# Reshaping a nanobody against RNA polymerase subunit Rpo6

A lone arginine stands out in the helical site that this nanobody was designed to cover on DNA-directed RNA polymerase subunit Rpo6. It is the only charged residue in a patch otherwise made of hydrophobic and small ones.

Target sequence: MWPTDRLTRFEVARIVGARALQIALGAPVLVKLKKGEKFNPIELAKREFMEGIVPITVKRPLPTGEKVVIDIKKAIKNWIKEYGSL

Starting nanobody: QVQLVESGGGLVQAGGSLRLSCTASGYSIEILGGAWYRQAPGKERELVAAIFDNGRTIYADSVKGRFTISRDNTKNTVSLQMDSLKPEDTAVYYCNAIVFFLPTGDLGLFWGQGTQVTVSS

Structure prediction before any mutation:
């Protein structure tokens, strides 16, 4: 029921959103901006997600109150395999 | 369309307090995180405080211990409690927030229009 190598659509949005805010606040961007590209924290965070370089640990709360650690690299890979993109 | 509406600004004497509120308008949305910035005339906009989805906060050194940022997703509001105000806190304060659209899973990053805070000596 709660596989640790997969993310829900809402979890992906929260990961991307949290990273986008970090970028907006001045955190180093982990991907290169294309020539002439406007600075857009959400788009940069999406690109980081698609490249599998999101530097965060994700913990999913279970109904029991316990939290499980998501294998983020494998979960991103599975997302891309199943949906192709964001 | 989402709009961030700031309120709570105004004129206050040094040592006083104000509470700024930033409310996201719209249906089926959630604020994932936000920040308050300020800009005094002739100066660059600077970060004042930020709050992340996980509840972590960041404050500028000049406001630590005096300002408190908070979030209330039952009201889709990010607030800044400003205590022990000084004349150098005078500025236009802007809210910036990451909004999650529940029906689509889409994200947006929005700015408010700004609210004036003036601290008189």
């Amino acid at each position: 029921m709660w596989p640790t190598d997969r993310l829900t659509r809402f979890e992906v949005a929260r990961i991307v959103g949290a990273r986008a805010l970090q970028i907006a606040l001045g955190a180093p961007v982990l991907v290169k901006l294309k020539k002439g590209e406007k600075f857009n924290p959400i788009e940069l965070a999406k690109r980081e997600f698609m490249e599998g370089i999101v530097p965060i640990t994700v913990k999913r709360p279970l109904p029991t109150g316990e939290k499980v650690v998501i294998d983020i690299k494998k979960a991103i890979k599975n997302w891309i395999k199943e949906y192709g993109s964001l | 369309q989402v709009q961030l509406v700031e309120s709570g600004g105004g004129l206050v004497q040094a040592g006083g307090s104000l509470r700024l509120s930033c409310t996201a308008s719209g249906y089926s949305i959630e604020i994932l995180g936000g920040a308050w910035y300020r800009q005094a005339p002739g100066k660059e906009r600077e970060l004042v405080a930020a709050i992340f989805d996980n509840g972590r906060t960041i404050y500028a050194d000049s406001v630590k211990g005096r300002f408190t940022i908070s979030r209330d997703n039952t009201k889709n509001t990010v607030s800044l409690q400003m205590d022990s105000l000084k004349p150098e806190d005078t500025a236009v304060y802007y809210c910036n927030a990451i909004v999650f659209f529940l029906p689509t899973g889409d994200l947006g990053l929005f700015w408010g229009q700004g609210t004036q805070v003036t601290v008189s000596s």

Residues are numbered sequentially along each chain, not by an antibody scheme. All structures and binding effects here came from calculation, not experiment.

At the start, the binder's Glu30 and Asp53 formed salt bridges with that arginine, the target's Arg14. The binder's Leu47, Ala50 and Phe52 met target Leu25, while its CDR3 loop reached from target Phe10 to Pro41 and Ile42. Each mutant was compared with the working design, the best found up to that point.

## Glutamine in place of Leu32

The binder's Leu32, in CDR1, lay against the target's Arg14. With glutamine there, the mutant was predicted to be an equivalent binder and was not kept. Gln32 stayed against Arg14, hydrogen-bonded to its backbone and reached target Gly17. The new bond may only have repaid the cost of taking an amide out of water.

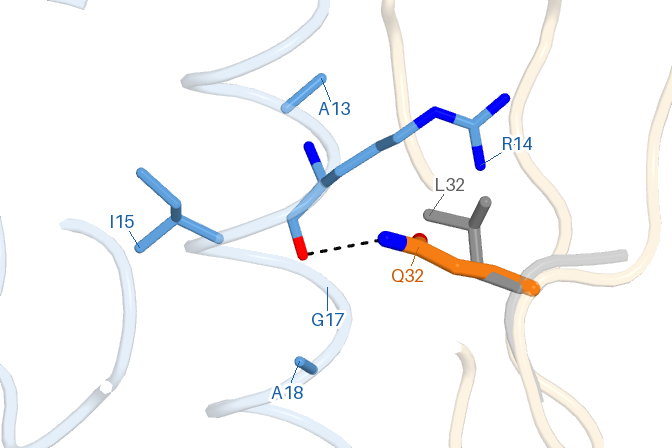
Glutamine (orange) in place of Leu32 (gray), with target residues including Arg14 and Gly17 in blue. Only one of the repeated predictions is pictured each time, with dashes for its possible hydrogen bonds; a bond that most other predictions lack is treated as absent in the text.

## Methionine in place of Gly108

Gly108, in CDR3, grazed the target's Ile42. The methionine mutant was expected to bind less avidly than the working design. It had no reliable pose, so one can only infer that the loop lacked room for a side chain or needed glycine's flexibility.

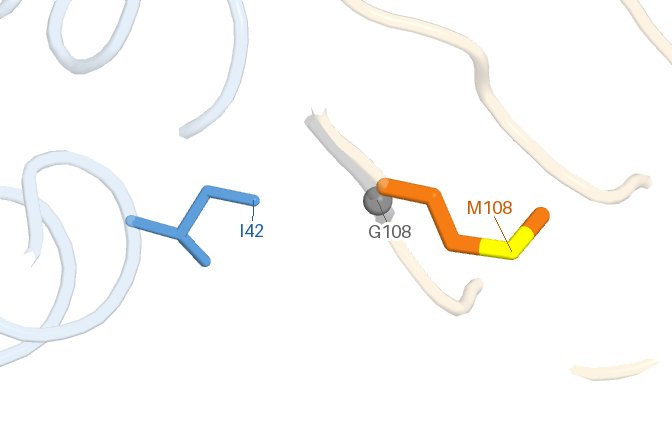
Methionine in place of Gly108, beside target Ile42.

## Tyrosine in place of Gly34

Gly34, in CDR1, made slight contact with the target's Leu21. When tyrosine was introduced, the predicted complex was far weaker. No dependable pose emerged, and the ring may have been hard to accommodate so near Leu21.

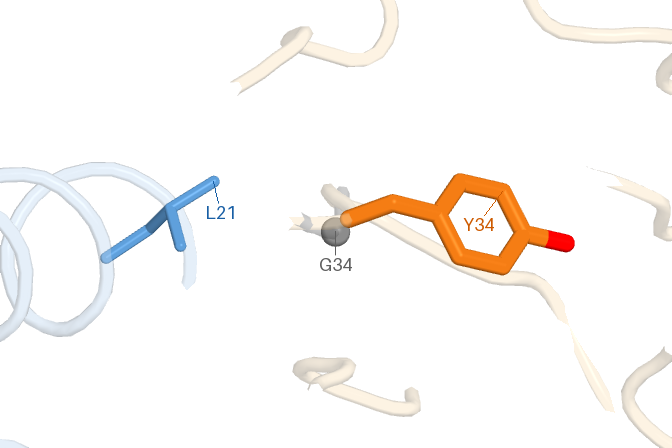
Tyrosine in place of Gly34, beside target Leu21.

## Leucine in place of Phe52 and arginine in place of Leu109

Phe52, in CDR2, covered the target's Leu21, Gln22 and Leu25, while Leu109, in CDR3, rested on its Pro41. Carrying both swaps, the binder was predicted to bind far worse. Its placement was uncertain, and this mutant alone could not show which swap was responsible.

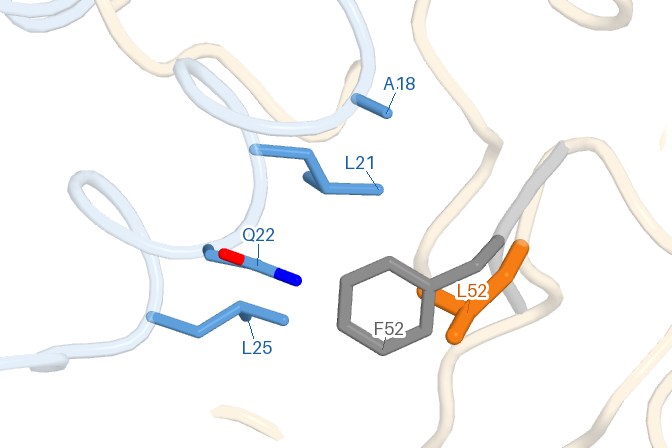
Leucine in place of Phe52, laid onto the earlier design's pose near target Leu21, Gln22 and Leu25.

## Arginine in place of Leu102

Leu102, in CDR3, brushed the target's Arg9 and Phe10. For the arginine swap, the prediction was better binding, and this mutant became the working design. Arg102 kept only a glancing contact with Phe10, so the contacts did not explain the gain.

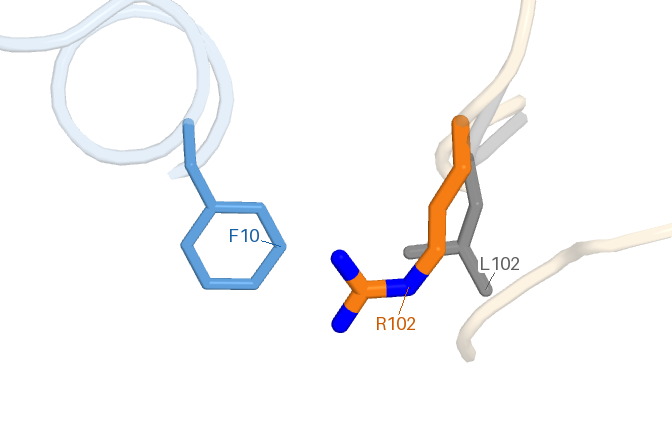
Arginine in place of Leu102, near target Phe10.

## Valine in place of Leu32 and tyrosine in place of Gly34

The binder's Leu32 leaned on target Arg14, and its Gly34 skimmed target Leu21. The double mutant showed poorer predicted binding and was dropped.

Val32 lay against the target's Gly17 and Ala18 instead, while Tyr34, for all its bulk, still only skimmed Leu21. The binder's Ile98 gained target Ala20, and its Leu109 lost a contact with target Ile42. Tyrosine could evidently be accommodated in this setting, but both mutants carrying it had fallen short.

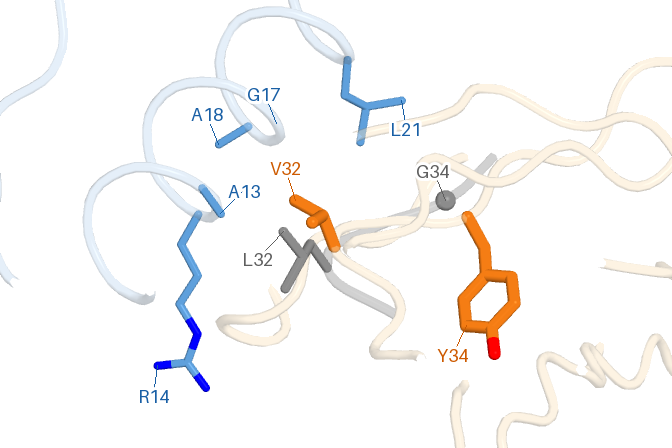
Valine in place of Leu32 and tyrosine in place of Gly34, with target Arg14, Gly17, Ala18 and Leu21.

## Arginine in place of Leu107

Leu107, in CDR3, lay across the target's Ala13, Val16, Gly17 and Ile42. Set against the working design, the arginine mutant was a far weaker predicted binder and had no trustworthy pose. That nonpolar surface probably offered nothing to compensate a buried charge.

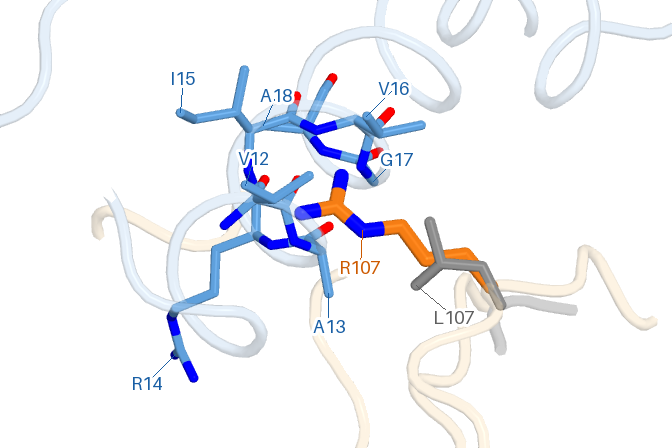
Arginine in place of Leu107, laid onto the earlier design's pose near target Ala13, Val16 and Gly17.

## Arginine in place of Leu109

In the working design, Leu109 touched both Pro41 and Ile42 of the target. The arginine mutant was expected to bind far less avidly. Again the pose was unresolved, and a charge presumably suited these hydrophobic partners poorly. This swap by itself could therefore have accounted for the earlier loss when it accompanied Leu52.

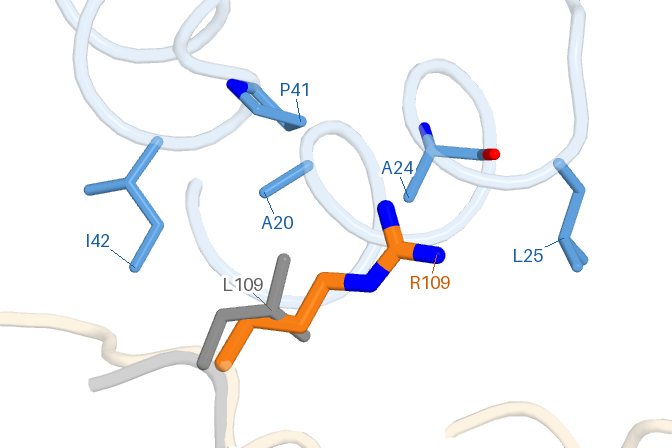
Arginine in place of Leu109, laid onto the earlier design's pose near target Pro41 and Ile42.

## Arginine in place of Pro103

Pro103, in CDR3, had no lasting contact with the target. When arginine was introduced, the modelled complex was tighter, and the swap joined Arg102 in the working design. Arg103 made no lasting contact either. Removing proline may have let the loop settle differently, but the contacts offered no explanation.

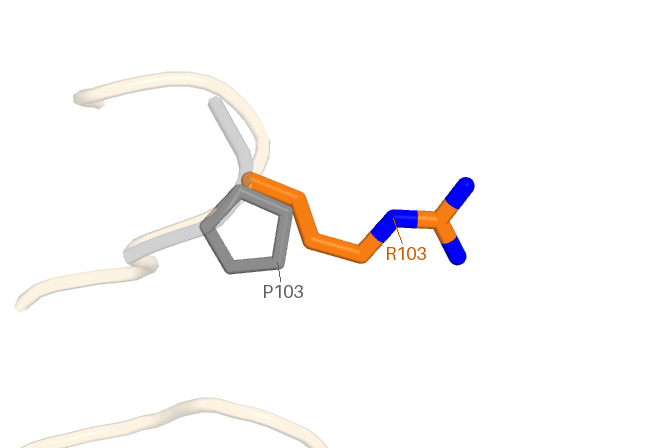
Arginine in place of Pro103, with no target residue close enough to draw.

## Tryptophan in place of Phe100

Phe100, in CDR3, sat against the target's Phe10 and Ala13. Carrying tryptophan, the binder was predicted to bind like the working design, which stayed unchanged.

Trp100 kept both partners, and the binder's Glu30 and Leu32 picked up target Phe10 and Ala13, respectively. Glu30 lost its salt bridge to target Arg14, but the binder's Arg71 also ceased to sit near that like charge. Gains and losses may have cancelled.

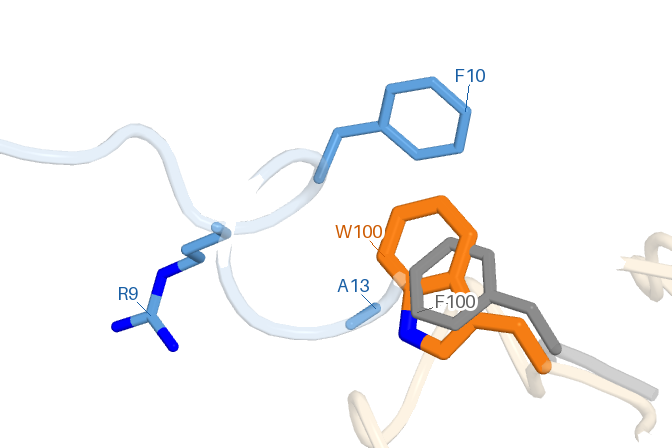
Tryptophan in place of Phe100, with target Arg9, Phe10 and Ala13.

## Asparagine in place of Asp106

Asp106, in CDR3, did not consistently touch the target. For asparagine, the forecast was no change in binding, and the swap was left out. Asn106 also stayed clear of the target, suggesting that the charge here mattered little.

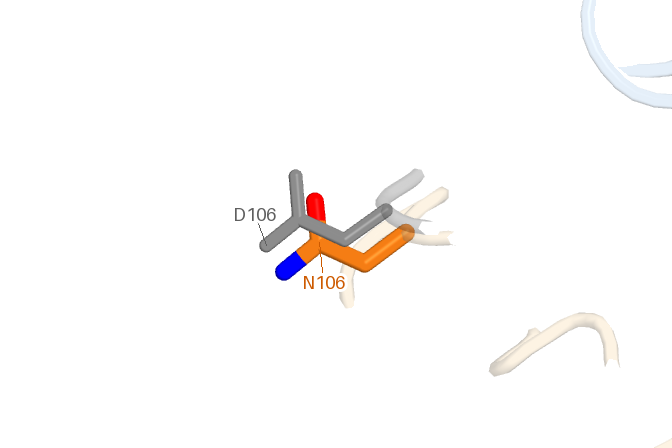
Asparagine in place of Asp106, with no target residue near enough to show.

## Aspartate in place of Leu32

Leu32 still rested against the target's Arg14. The aspartate mutant showed poorer computed binding and was discarded.

Asp32 did form a salt bridge with Arg14, but the binder's Ile98 lost contact with target Gly17. Neutral glutamine had been tolerated here, so the charge was the likelier problem. A carboxylate is costly to strip of water, and an arginine that already had acidic partners may have given little in return.

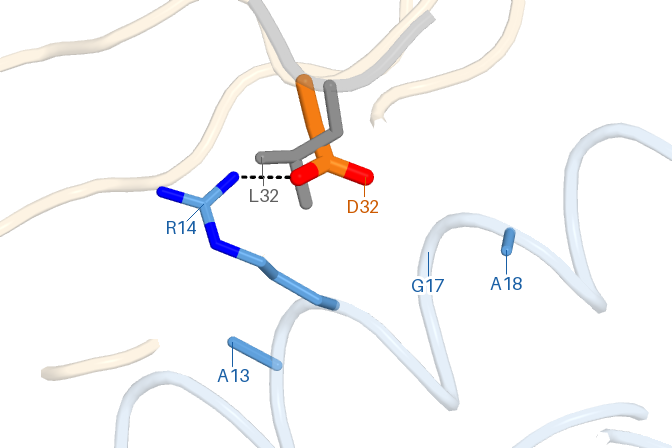
Aspartate in place of Leu32, with target Ala13, Arg14, Gly17 and Ala18.

## Leucine in place of Phe52 and valine in place of Phe100

The binder's Phe52 covered target Leu21, Gln22 and Leu25, and its Phe100 met target Phe10 and Ala13. The double mutant was a stronger predicted binder and became the working design.

Both new residues touched less: Leu52 kept only Leu21, and Val100 just grazed Ala13. However, the binder's Leu32 and Leu107 gained contact with target Gly17, and its Arg71 no longer sat close to target Arg14. The smaller side chains may have let the binder seat better on the helix, though neither swap could be credited separately.

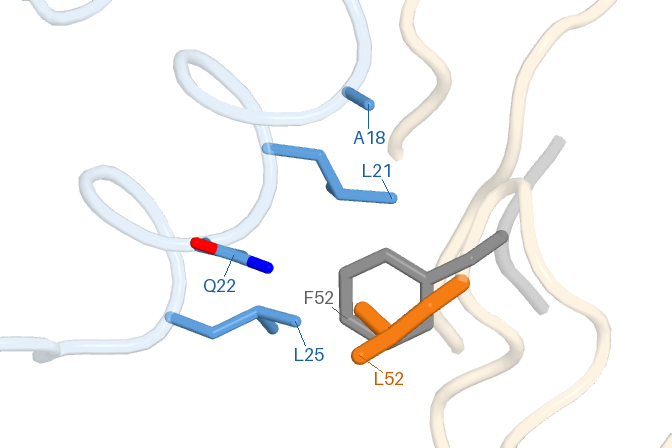
Leucine in place of Phe52, with target Ala18, Leu21, Gln22 and Leu25.

## Phenylalanine in place of Ile98 and asparagine in place of Leu107

In CDR3, Ile98 contacted the target's Gly17, Leu21 and Ile42, and Leu107 its Val16, Gly17 and Ile42. The mutant was expected to bind far less avidly, and no convincing pose was found. The ring may have crowded the interface, the amide may have been ill suited to a nonpolar surface, or both.

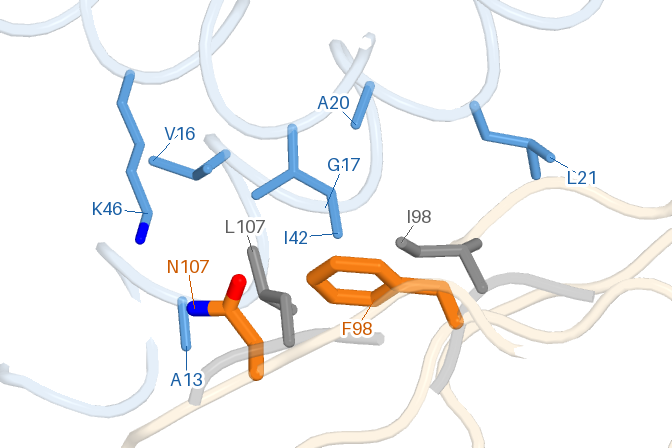
Phenylalanine in place of Ile98 and asparagine in place of Leu107, with target Val16, Gly17, Leu21 and Ile42.

## Glycine in place of Ile98

Ile98 bridged Gly17 and Leu21 on one target helix and Ile42 on another. When glycine was introduced, the predicted complex was far weaker. Gly98 held no steady contact, and new contacts from the binder's Val100 and Leu107 to target Ala13 did not compensate. The deletion probably left a hollow in the middle of the interface.

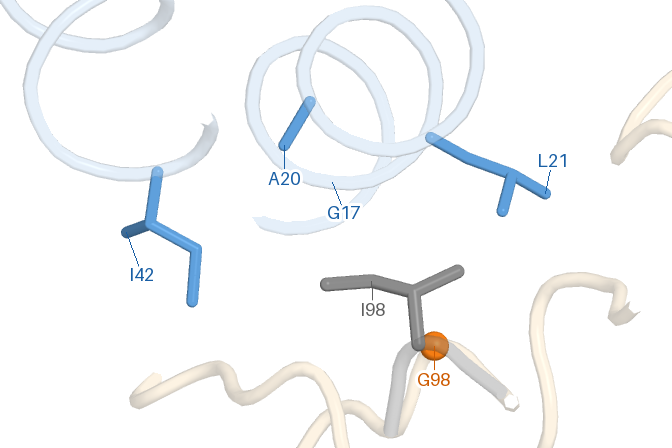
Glycine in place of Ile98, with target Gly17, Ala20, Leu21 and Ile42.

## Isoleucine in place of Glu30

Glu30, in CDR1, formed a salt bridge with the target's Arg14. Carrying isoleucine, the binder was predicted to bind like the working design, so glutamate stayed. Ile30 lay against target Phe10, as the binder's Val100 now did too. Hydrophobic contact apparently made up for the lost ion pair.

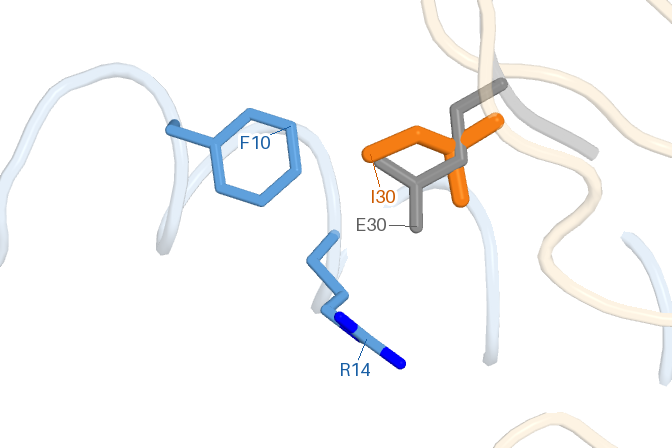
Isoleucine in place of Glu30, with target Phe10 and Arg14.

## Aspartate in place of Asn54

Asn54, in CDR2, made no persistent contact with the target. For aspartate, the prediction was unchanged binding, and the swap was not adopted. Asp54 found no partner, presumably lying too far from target Arg14 to help.

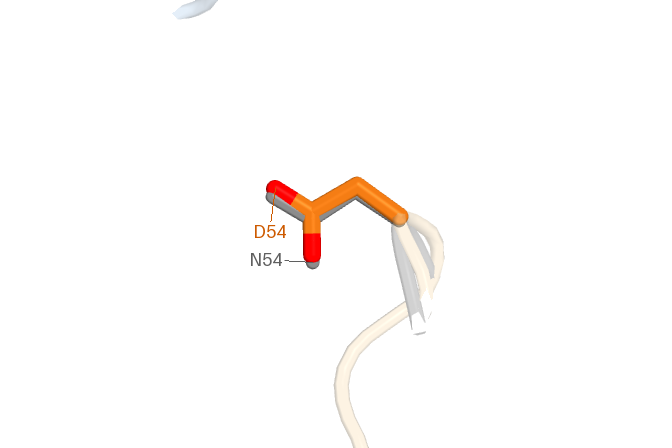
Aspartate in place of Asn54, with no target residue within drawing range.

## Arginine in place of Leu32 and phenylalanine in place of Leu109

The binder's Leu32 touched target Arg14 and Gly17, and its Leu109 touched target Pro41. The mutant showed far poorer predicted binding and had no reliable pose. Arg32 could have repelled Arg14, and Phe109 could have been too bulky, but their effects were not separated.

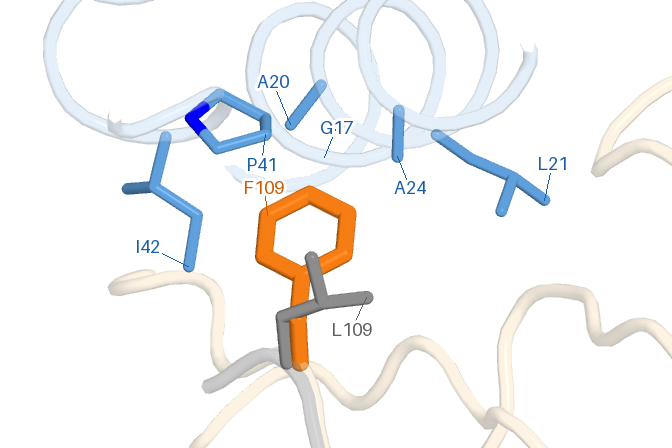
Phenylalanine in place of Leu109, laid onto the earlier design's pose near target Pro41 and Ile42.

## The resulting design

The best design overall carried leucine in place of Phe52, valine in place of Phe100, arginine in place of Leu102 and arginine in place of Pro103. It was predicted to bind far better than the starting nanobody, with moderate confidence in the modelled interface.

Final nanobody: QVQLVESGGGLVQAGGSLRLSCTASGYSIEILGGAWYRQAPGKERELVAAILDNGRTIYADSVKGRFTISRDNTKNTVSLQMDSLKPEDTAVYYCNAIVVFRRTGDLGLFWGQGTQVTVSS

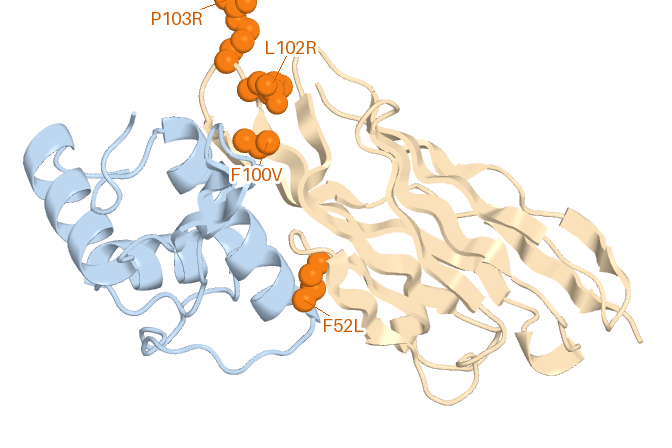
The whole final complex, with the target pale blue, the binder pale orange and the side chains that differ from the start as orange spheres.

## What this target wants

The predictions favored an aliphatic core of binder Ile98, Leu107 and Leu109, covering the target's Val16, Gly17, Leu21, Pro41 and Ile42. Every mutant that altered this core fared far worse. Binder Leu47 and Ala50 covered target Leu25 but were never varied.

Around the core, the predictions favored glycine at binder positions 34 and 108, and the smaller pair of Leu52 and Val100 over two phenylalanines. Arginines at binder positions 102 and 103 helped, for reasons the contacts did not reveal.

Near target Arg14, they favored a neutral residue, leucine or glutamine, at binder position 32. Binder Asp53 retained its salt bridge to Arg14 and also touched target Ala18, though it went untested, while position 30 accepted either glutamate or isoleucine. Above all, the predictions argued against putting charge into the hydrophobic core, hollowing it out, or adding bulk at the two glycines.